The problem this site poses is one of mixed chemistry. A largely greasy surface of proline, alanine and leucine is broken up by aromatic rings, a few serine hydroxyls and a histidine, with an arginine at its edge. A binder has to bury the greasy part without leaving the polar groups unsatisfied. The target is the dinitrogenase iron-molybdenum cofactor biosynthesis domain-containing protein from the TACK group, and the binder is a minibinder of 80 residues. Everything reported here is computed: the structures are predictions, the effects are judged from the modelled interface, and nothing has been measured.

Target sequence: MEKIAIPAKGPEGLDALTFGQPIYAPFFTIVTIEGGEVKEVEVIRNPASALLPYRGPSLASWLKHMGVSVVIAISFPEDVIYSLTSWGIKPVFIVGKRVRELLEAYLSALK

Starting binder sequence: QSPEEREARREERKLRRLLRKLKNNPGAFESPEVKRAFRRALKRIVKITKSDAFKDDKSLDQFVDWVFSPDGRQIFGQPQ

Predicted complex (target, then binder):
């Protein structure tokens, strides 16, 4: 069972356009995978932008607390990679336009 | 500045005081009173400003739980 976060420009879940990098994304689409299948899709706003110092470490800490083990995005600044890895979260680079494309490419690569 | 905006600013100041308390007093992370005050202030701000930062009470509670968790303590507390 695996929980994946994908930065998104809007609240449309898998149909959302992905946001270029995680730290400033207004939304995350959170996907729960069980047995290679999508079990649940949840959309959350990124609270890091409003209240948090140290945005990279704060985002990583919060995603870990949410149970996220993987972040898929089209771009990761080096400090964001370091923060995610330090909190046990795997950053995965996949190019795409919509959240669904990133997720499907990731799942295909696992097979 | 409307009465609602003035109330929101009061709650924002309270939230900042609570964040300073967490940073300066490690025991505050384990205080149910501090956690309830933080949650209440945040919920009031969200309601007054009609903020969409949290989808529902569950997501707000998850954020508060994170702040007071060991993971949040590494961010909001004193370095150690």
């Amino acid at each position: 069972m695996e929980k994946i976060a994908i930065p998104a420009k809007g609240p449309e879940g898998l149909d959302a356009l992905t946001f270029g990098q995680p730290i400033y994304a207004p939304f995350f689409t959170i996907v729960t995978i069980e047995g290679g299948e999508v079990k649940e899709v949840e959309v959350i706003r990124n609270p890091a932008s409003a209240l948090l110092p140290y945005r990279g470490p704060s985002l990583a800490s919060w995603l870990k607390h949410m149970g996220v083990s993987v972040v898929i995005a089209i771009s990761f600044p080096e400090d964001v990679i370091y923060s995610l890895t330090s909190w046990g979260i795997k950053p995965v680079f996949i190019v795409g336009k919509r959240v669904r494309e990133l997720l499907e490419a990731y799942l295909s690569a696992l097979k | 500045q409307s009465p609602e905006e003035r109330e929101a600013r009061r709650e924002e100041r309270k939230l900042r005081r609570l964040l300073r308390k967490l940073k300066n007093n490690p025991g505050a992370f384990e205080s149910p009173e501090v956690k309830r005050a933080f949650r209440r202030a945040l919920k009031r701000i969200v309601k007054i400003t009609k903020s969409d930062a949290f989808k529902d009470d569950k997501s707000l509670d998850q954020f508060v739980d994170w702040v007071f968790s060991p993971d949040g303590r590494q961010i909001f507390g004193q370095p150690q």

On the target, the greasy surface comprises P47, A48, A50, L51, L52, P53 and P57. The aromatic residues are Y54, W62 and W87, the polar ones S58, S61 and H65, and the arginine is R45. The starting binder has no reliably predicted pose, so its own contacts cannot be described. Each mutant below is compared with the incumbent, the best design up to that point.

The first mutant carries E12K, in helix 1 of the binder. Relative to the starting design, its predicted affinity for the target rises, and it becomes the incumbent. The change swaps an acid for a base, yet K12 has no steady contact with the target in the new model. The contacts therefore do not explain the gain.

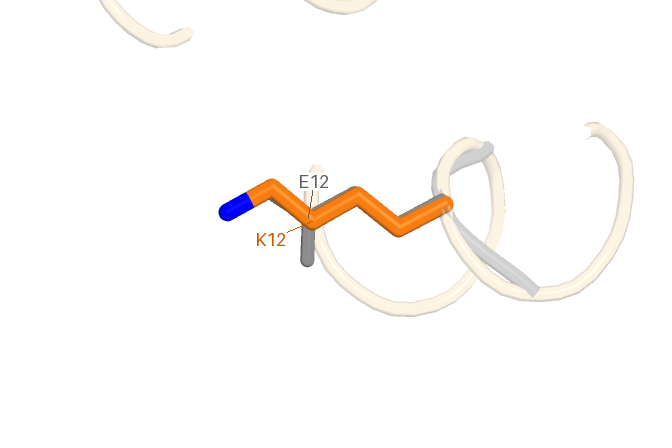
E12K, with the old side chain in gray and the new one in orange; target residues are drawn in blue in these close-ups, but none lies near enough to appear here. Each close-up shows one of several predicted models, with close polar atoms joined by dashes; the text goes by what most predictions agree on, which may be fewer bonds.

The next mutant combines L15M (helix 1), D52N (loop) and F63Y (helix 4). Where these are made, the binder's predicted affinity drops steeply, and the incumbent stays. In the incumbent, D52 forms a salt bridge with target R45 and a backbone hydrogen bond to it, while F63 rests against P47 and L52; L15 has no steady contact. The mutant yields no reliable pose. Asparagine lacks the charge needed to pair with R45, which may contribute, but the three changes cannot be separated.

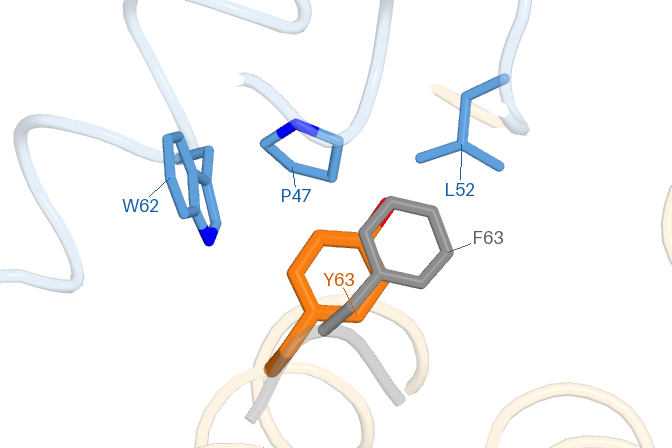
F63Y, shown with target residues P47, L52 and W62.

A mutant with L42F (helix 3) and D71L (helix 5) follows. One would expect it to bind the target more weakly than the incumbent, which is kept. L42 only grazes target L51, whereas D71 lies against W87 and its backbone hydrogen-bonds to S61. No trustworthy pose shows what replaces these contacts. Leucine removes the acid's charge from a partly polar corner of the site, a possible cost, though L42F may share the blame.

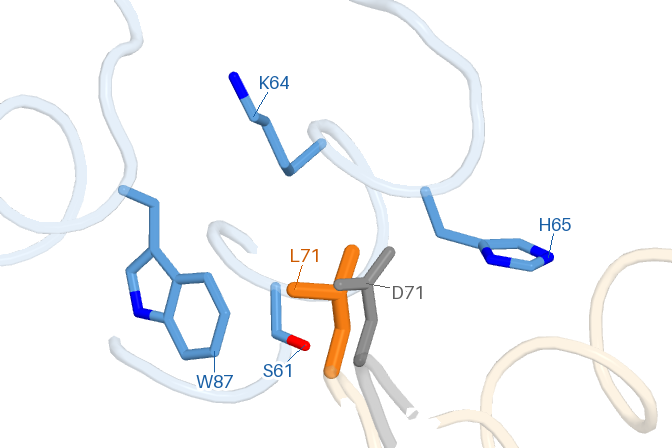
D71L, shown with target residues S61, K64, H65 and W87.

The changes A53I, in the loop, and I75L, in helix 5, are then made together. The predicted change in binding is a decrease, and neither is carried forward. A53 makes slight contact with target R45 and A50, and I75 sits against P57, S58 and S61; the mutant's own pose is unreliable. Since leucine and isoleucine are equally greasy and alike in size, side-chain shape may matter at 75, but A53I clouds the comparison.

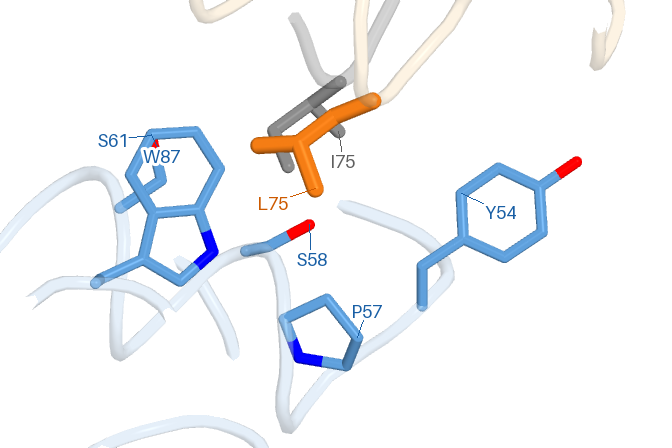
I75L, shown with target residues Y54, P57, S58, S61 and W87.

Next come K23R, in helix 1, and I75V, in helix 5. Given both, the mutant is expected to surpass the incumbent in binding the target, and it takes that place. R23 brushes target Y54 much as K23 did. V75 keeps P57 and S58, gives up S61, and reaches Y54 and W87; elsewhere, binder D71 gains a hydrogen bond to H65. The smaller valine may fit better between the aromatic residues, though the pair of changes was not split.

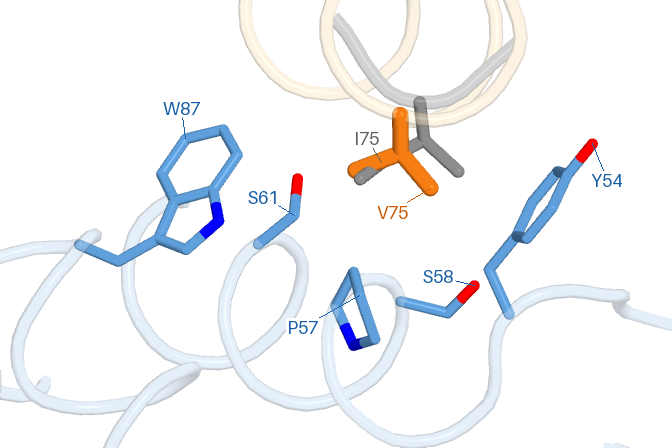
I75V, shown with target residues Y54, P57, S58, S61 and W87.

The following mutant has L19I and R23K, both in helix 1, the second restoring the original lysine. If the incumbent is edited this way, it is predicted to bind the target less strongly, so it remains unedited. Residue 19 lies against target P53 before and after, and residue 23 still only skims Y54. With the listed contacts unchanged, they offer no explanation for the loss.

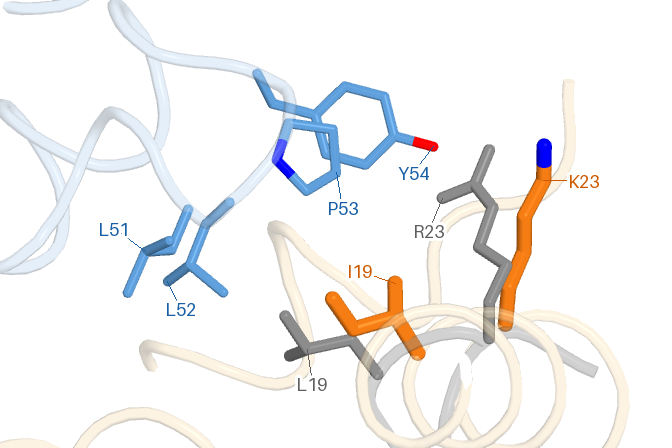
L19I and R23K, shown with target residues L51, L52, P53 and Y54.

A triple mutant brings A53L (loop), R73Q and F76Y (both helix 5). Its predicted affinity relative to the incumbent rises, and all three changes are carried forward. Where A53 merely grazed R45, L53 covers R45, P47, A50 and L51. Y76 keeps L52, trades P53 for Y54, and adds a hydrogen bond to S58. Residue 73 has no steady target contact in either form. Added greasy area at 53 and a hydroxyl at 76 are both plausible sources of the gain, which cannot be divided between them.

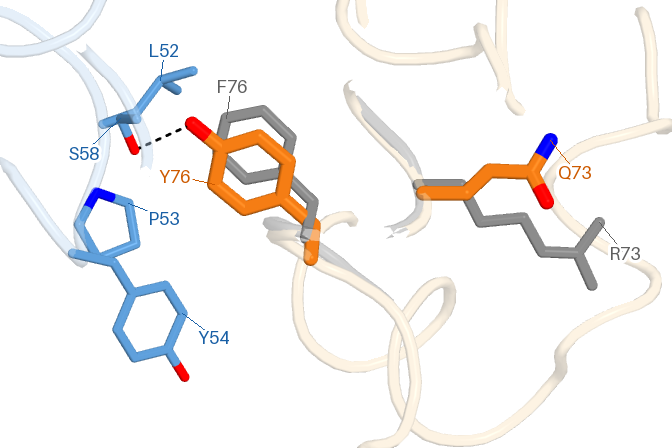
F76Y and R73Q, shown with target residues L52, P53, Y54 and S58.

Two loop changes, F54S and S69Q, make up the next mutant. With them, the binder's predicted affinity falls sharply, and the incumbent stands. F54 is set against target P47 and L51, while S69 has only a light contact with H65. The mutant has no dependable pose. Serine is small and polar and cannot cover the greasy patch as phenylalanine does, the likelier reason, although S69Q is not excluded.

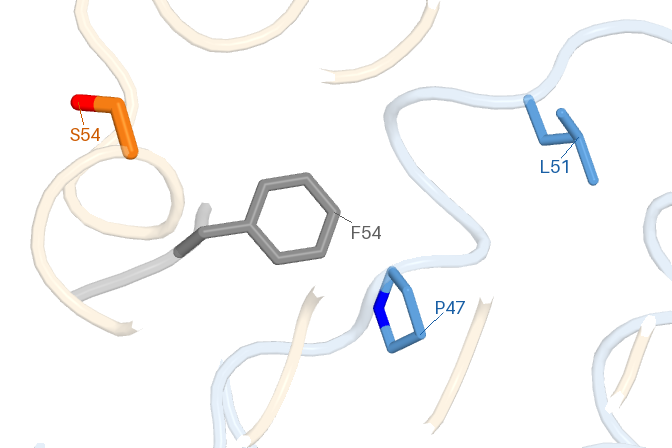
F54S, shown with target residues P47 and L51.

W66S, in helix 4, is then paired with Y76G, in helix 5. One would expect this mutant to bind the target far more weakly than the incumbent, which is retained. W66 touches A48, L52, S58, S61, W62 and H65 and hydrogen-bonds to S61; Y76 meets L52 and Y54 and hydrogen-bonds to S58. The mutant's pose is not reliable. Both changes strip away large aromatic side chains, which probably opens a gap, but their shares are unknown.

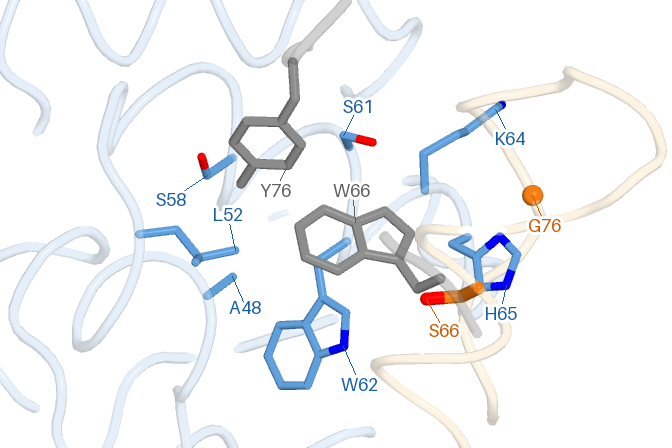
W66S and Y76G, with the mutant laid onto the earlier design's pose, beside target residues A48, L52, S58, S61, W62, K64 and H65.

The next mutant has a single change, S59E, in helix 4. A decrease in binding is predicted, and the change is not kept. S59 has no steady target contact, whereas E59 lightly touches R45. At the same time, D52 loses its salt bridge with R45, L53 its contact with R45, and F54 its contact with L51; Y76 gains P53. The new acid may compete with D52 for the same arginine.

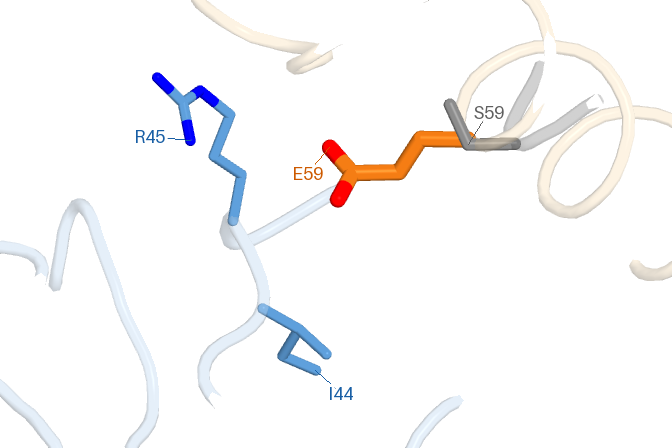
S59E, shown with target residues I44 and R45.

Another triple mutant joins F54L (loop), W66F (helix 4) and V75L (helix 5). Given these, it is expected to fall far short of the incumbent in binding the target, and the incumbent holds. All three positions touch the target: F54 at P47 and L51, W66 across its six residues, V75 at Y54, P57 and W87. No reliable pose results. Phenylalanine cannot make the side-chain hydrogen bond that tryptophan can offer S61, one plausible loss among three changes.

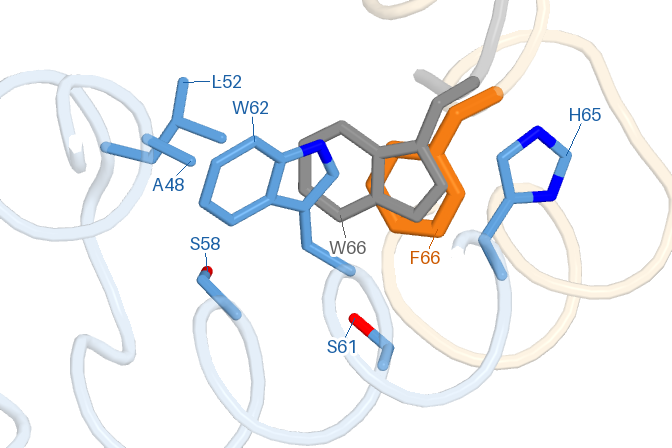
W66F, shown with target residues A48, L52, S58, S61, W62 and H65.

A41V, in helix 3, is tried alone. If the incumbent is edited this way, it is predicted to bind the target more strongly, and the mutant takes over. Neither A41 nor V41 has a steady contact with the target. Valine is larger and greasier, so it may help the binder's own packing, but the interface contacts do not show why it helps.

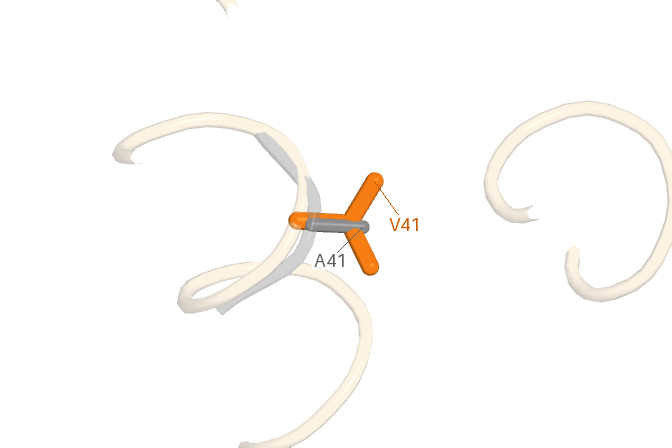
A41V, with no target residue close enough to be drawn.

Next, R23K (helix 1), F38V (helix 3) and L53I (loop) are combined. The mutant's predicted affinity falls far below the incumbent's, and none of the three is adopted. K23 still just brushes Y54. V38 loses the faint touch on L52 that F38 had, and I53 keeps P47 and L51 but gives up A50. Less greasy contact is a reasonable partial explanation, though these losses look small beside the predicted drop.

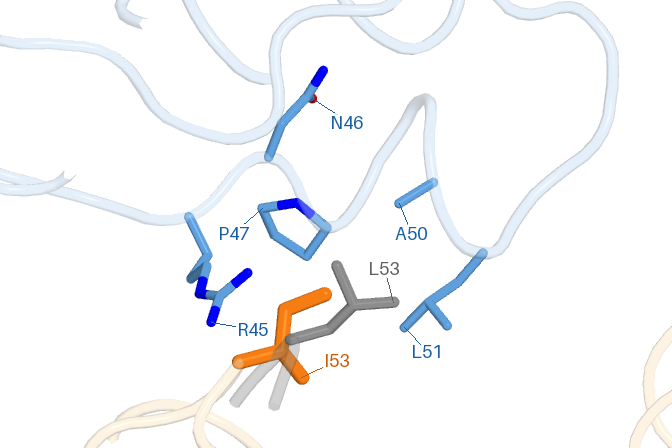
L53I, shown with target residues R45, N46, P47, A50 and L51.

The changes V67M, in helix 4, and Y76F, in helix 5, come together. With both made, the binder's predicted affinity slips, and the incumbent is unchanged. Residue 67 lightly touches L52 in either form. F76 still meets L52 and Y54 and adds P53, but the hydrogen bond to S58 is gone. The missing hydroxyl is the clearest difference, though V67M may also contribute.

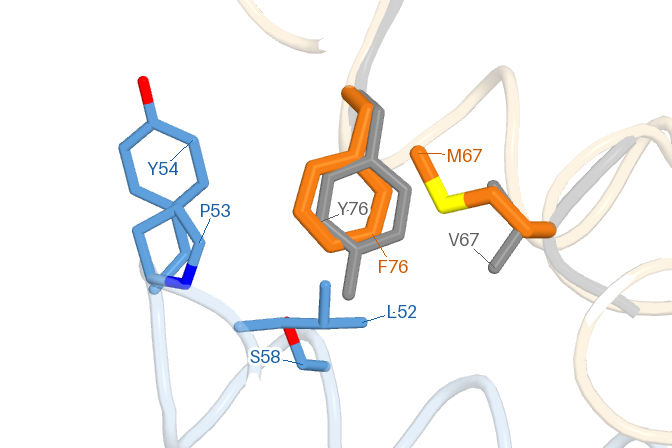
Y76F and V67M, shown with target residues L52, P53, Y54 and S58.

S59E now returns, alone, on the incumbent that carries V41. One would expect this mutant to bind the target about as tightly as the incumbent, which therefore stays in place. E59 again grazes R45, where S59 had no steady contact. This time no other contacts are lost: D52 already meets R45 only through its backbone hydrogen bond, with no salt bridge to disturb. That may be why the change costs nothing here.

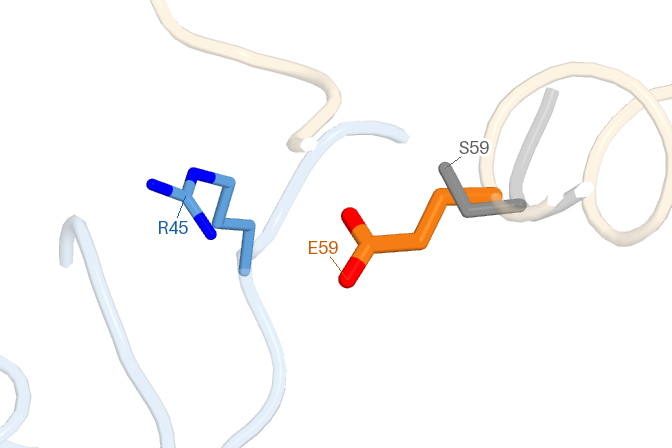
S59E on the later incumbent, shown with target residue R45.

A further triple mutant carries L15Y (helix 1), L42V (helix 3) and D71L (helix 5). A large decrease in binding is predicted, and the incumbent is kept. Y15 gains a hydrogen bond to the backbone of L51, and V42 grazes L51 as L42 did. L71 keeps its backbone hydrogen bond to S61 and its contacts with H65 and W87, but D71's hydrogen bond to H65 disappears. Leucine cannot replace that polar interaction, a likely but unisolated cost; L53 also loses A50, and F54 loses P47.

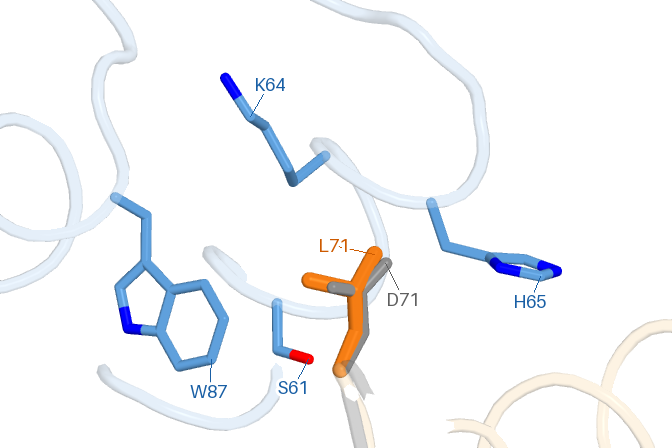
D71L, shown with target residues S61, K64, H65 and W87.

The best design overall is thus the A41V mutant, which also carries E12K, K23R, A53L, R73Q, I75V and F76Y. Its predicted binding is far better than the starting design's, and its modelled interface is confident.

Final binder sequence: QSPEEREARREKRKLRRLLRKLRNNPGAFESPEVKRAFRRVLKRIVKITKSDLFKDDKSLDQFVDWVFSPDGQQVYGQPQ

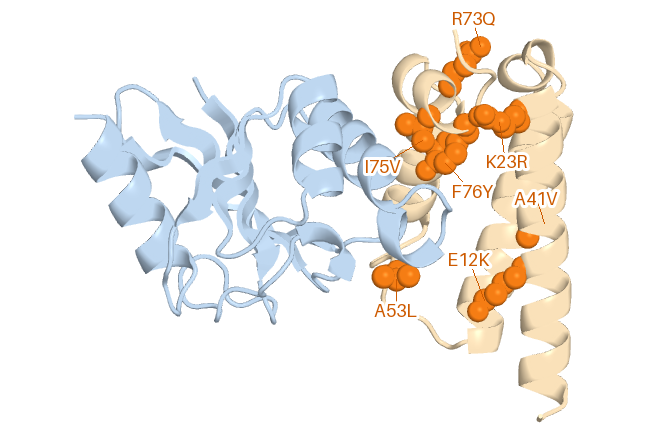
The whole final complex, with the target in pale blue, the binder in pale orange, and the side chains that differ from the start as orange spheres.

Taken together, the predictions favor a binder that presents a broad greasy and aromatic face with a few well-placed polar groups. W66 is its center, spanning A48 to H65 and hydrogen-bonding to S61; both replacements accompany large predicted losses, though always alongside other changes. F54 and F63 cover P47 and its leucine neighbors, and aromatic side chains look preferable there, with the same caveat. At 53, leucine is favored over alanine or isoleucine, again only in combinations.

In helix 5, valine suits position 75 near Y54, P57 and W87, while leucine accompanies a loss both times it appears. Tyrosine is the best choice seen at 76, where it can meet L52 and Y54 and also hydrogen-bond to S58. Aspartate is favored at 71, beside H65 and W87. An acid at 52 suits R45, but a second one at 59 brings no predicted benefit and in one background a loss. What to avoid, then, is trimming the large aromatics, or trading polar groups that have partners for purely greasy ones. Finally, E12K and A41V, each tried alone, are predicted to help without touching the target, so positions outside the interface deserve attention too, even when the contacts cannot say why.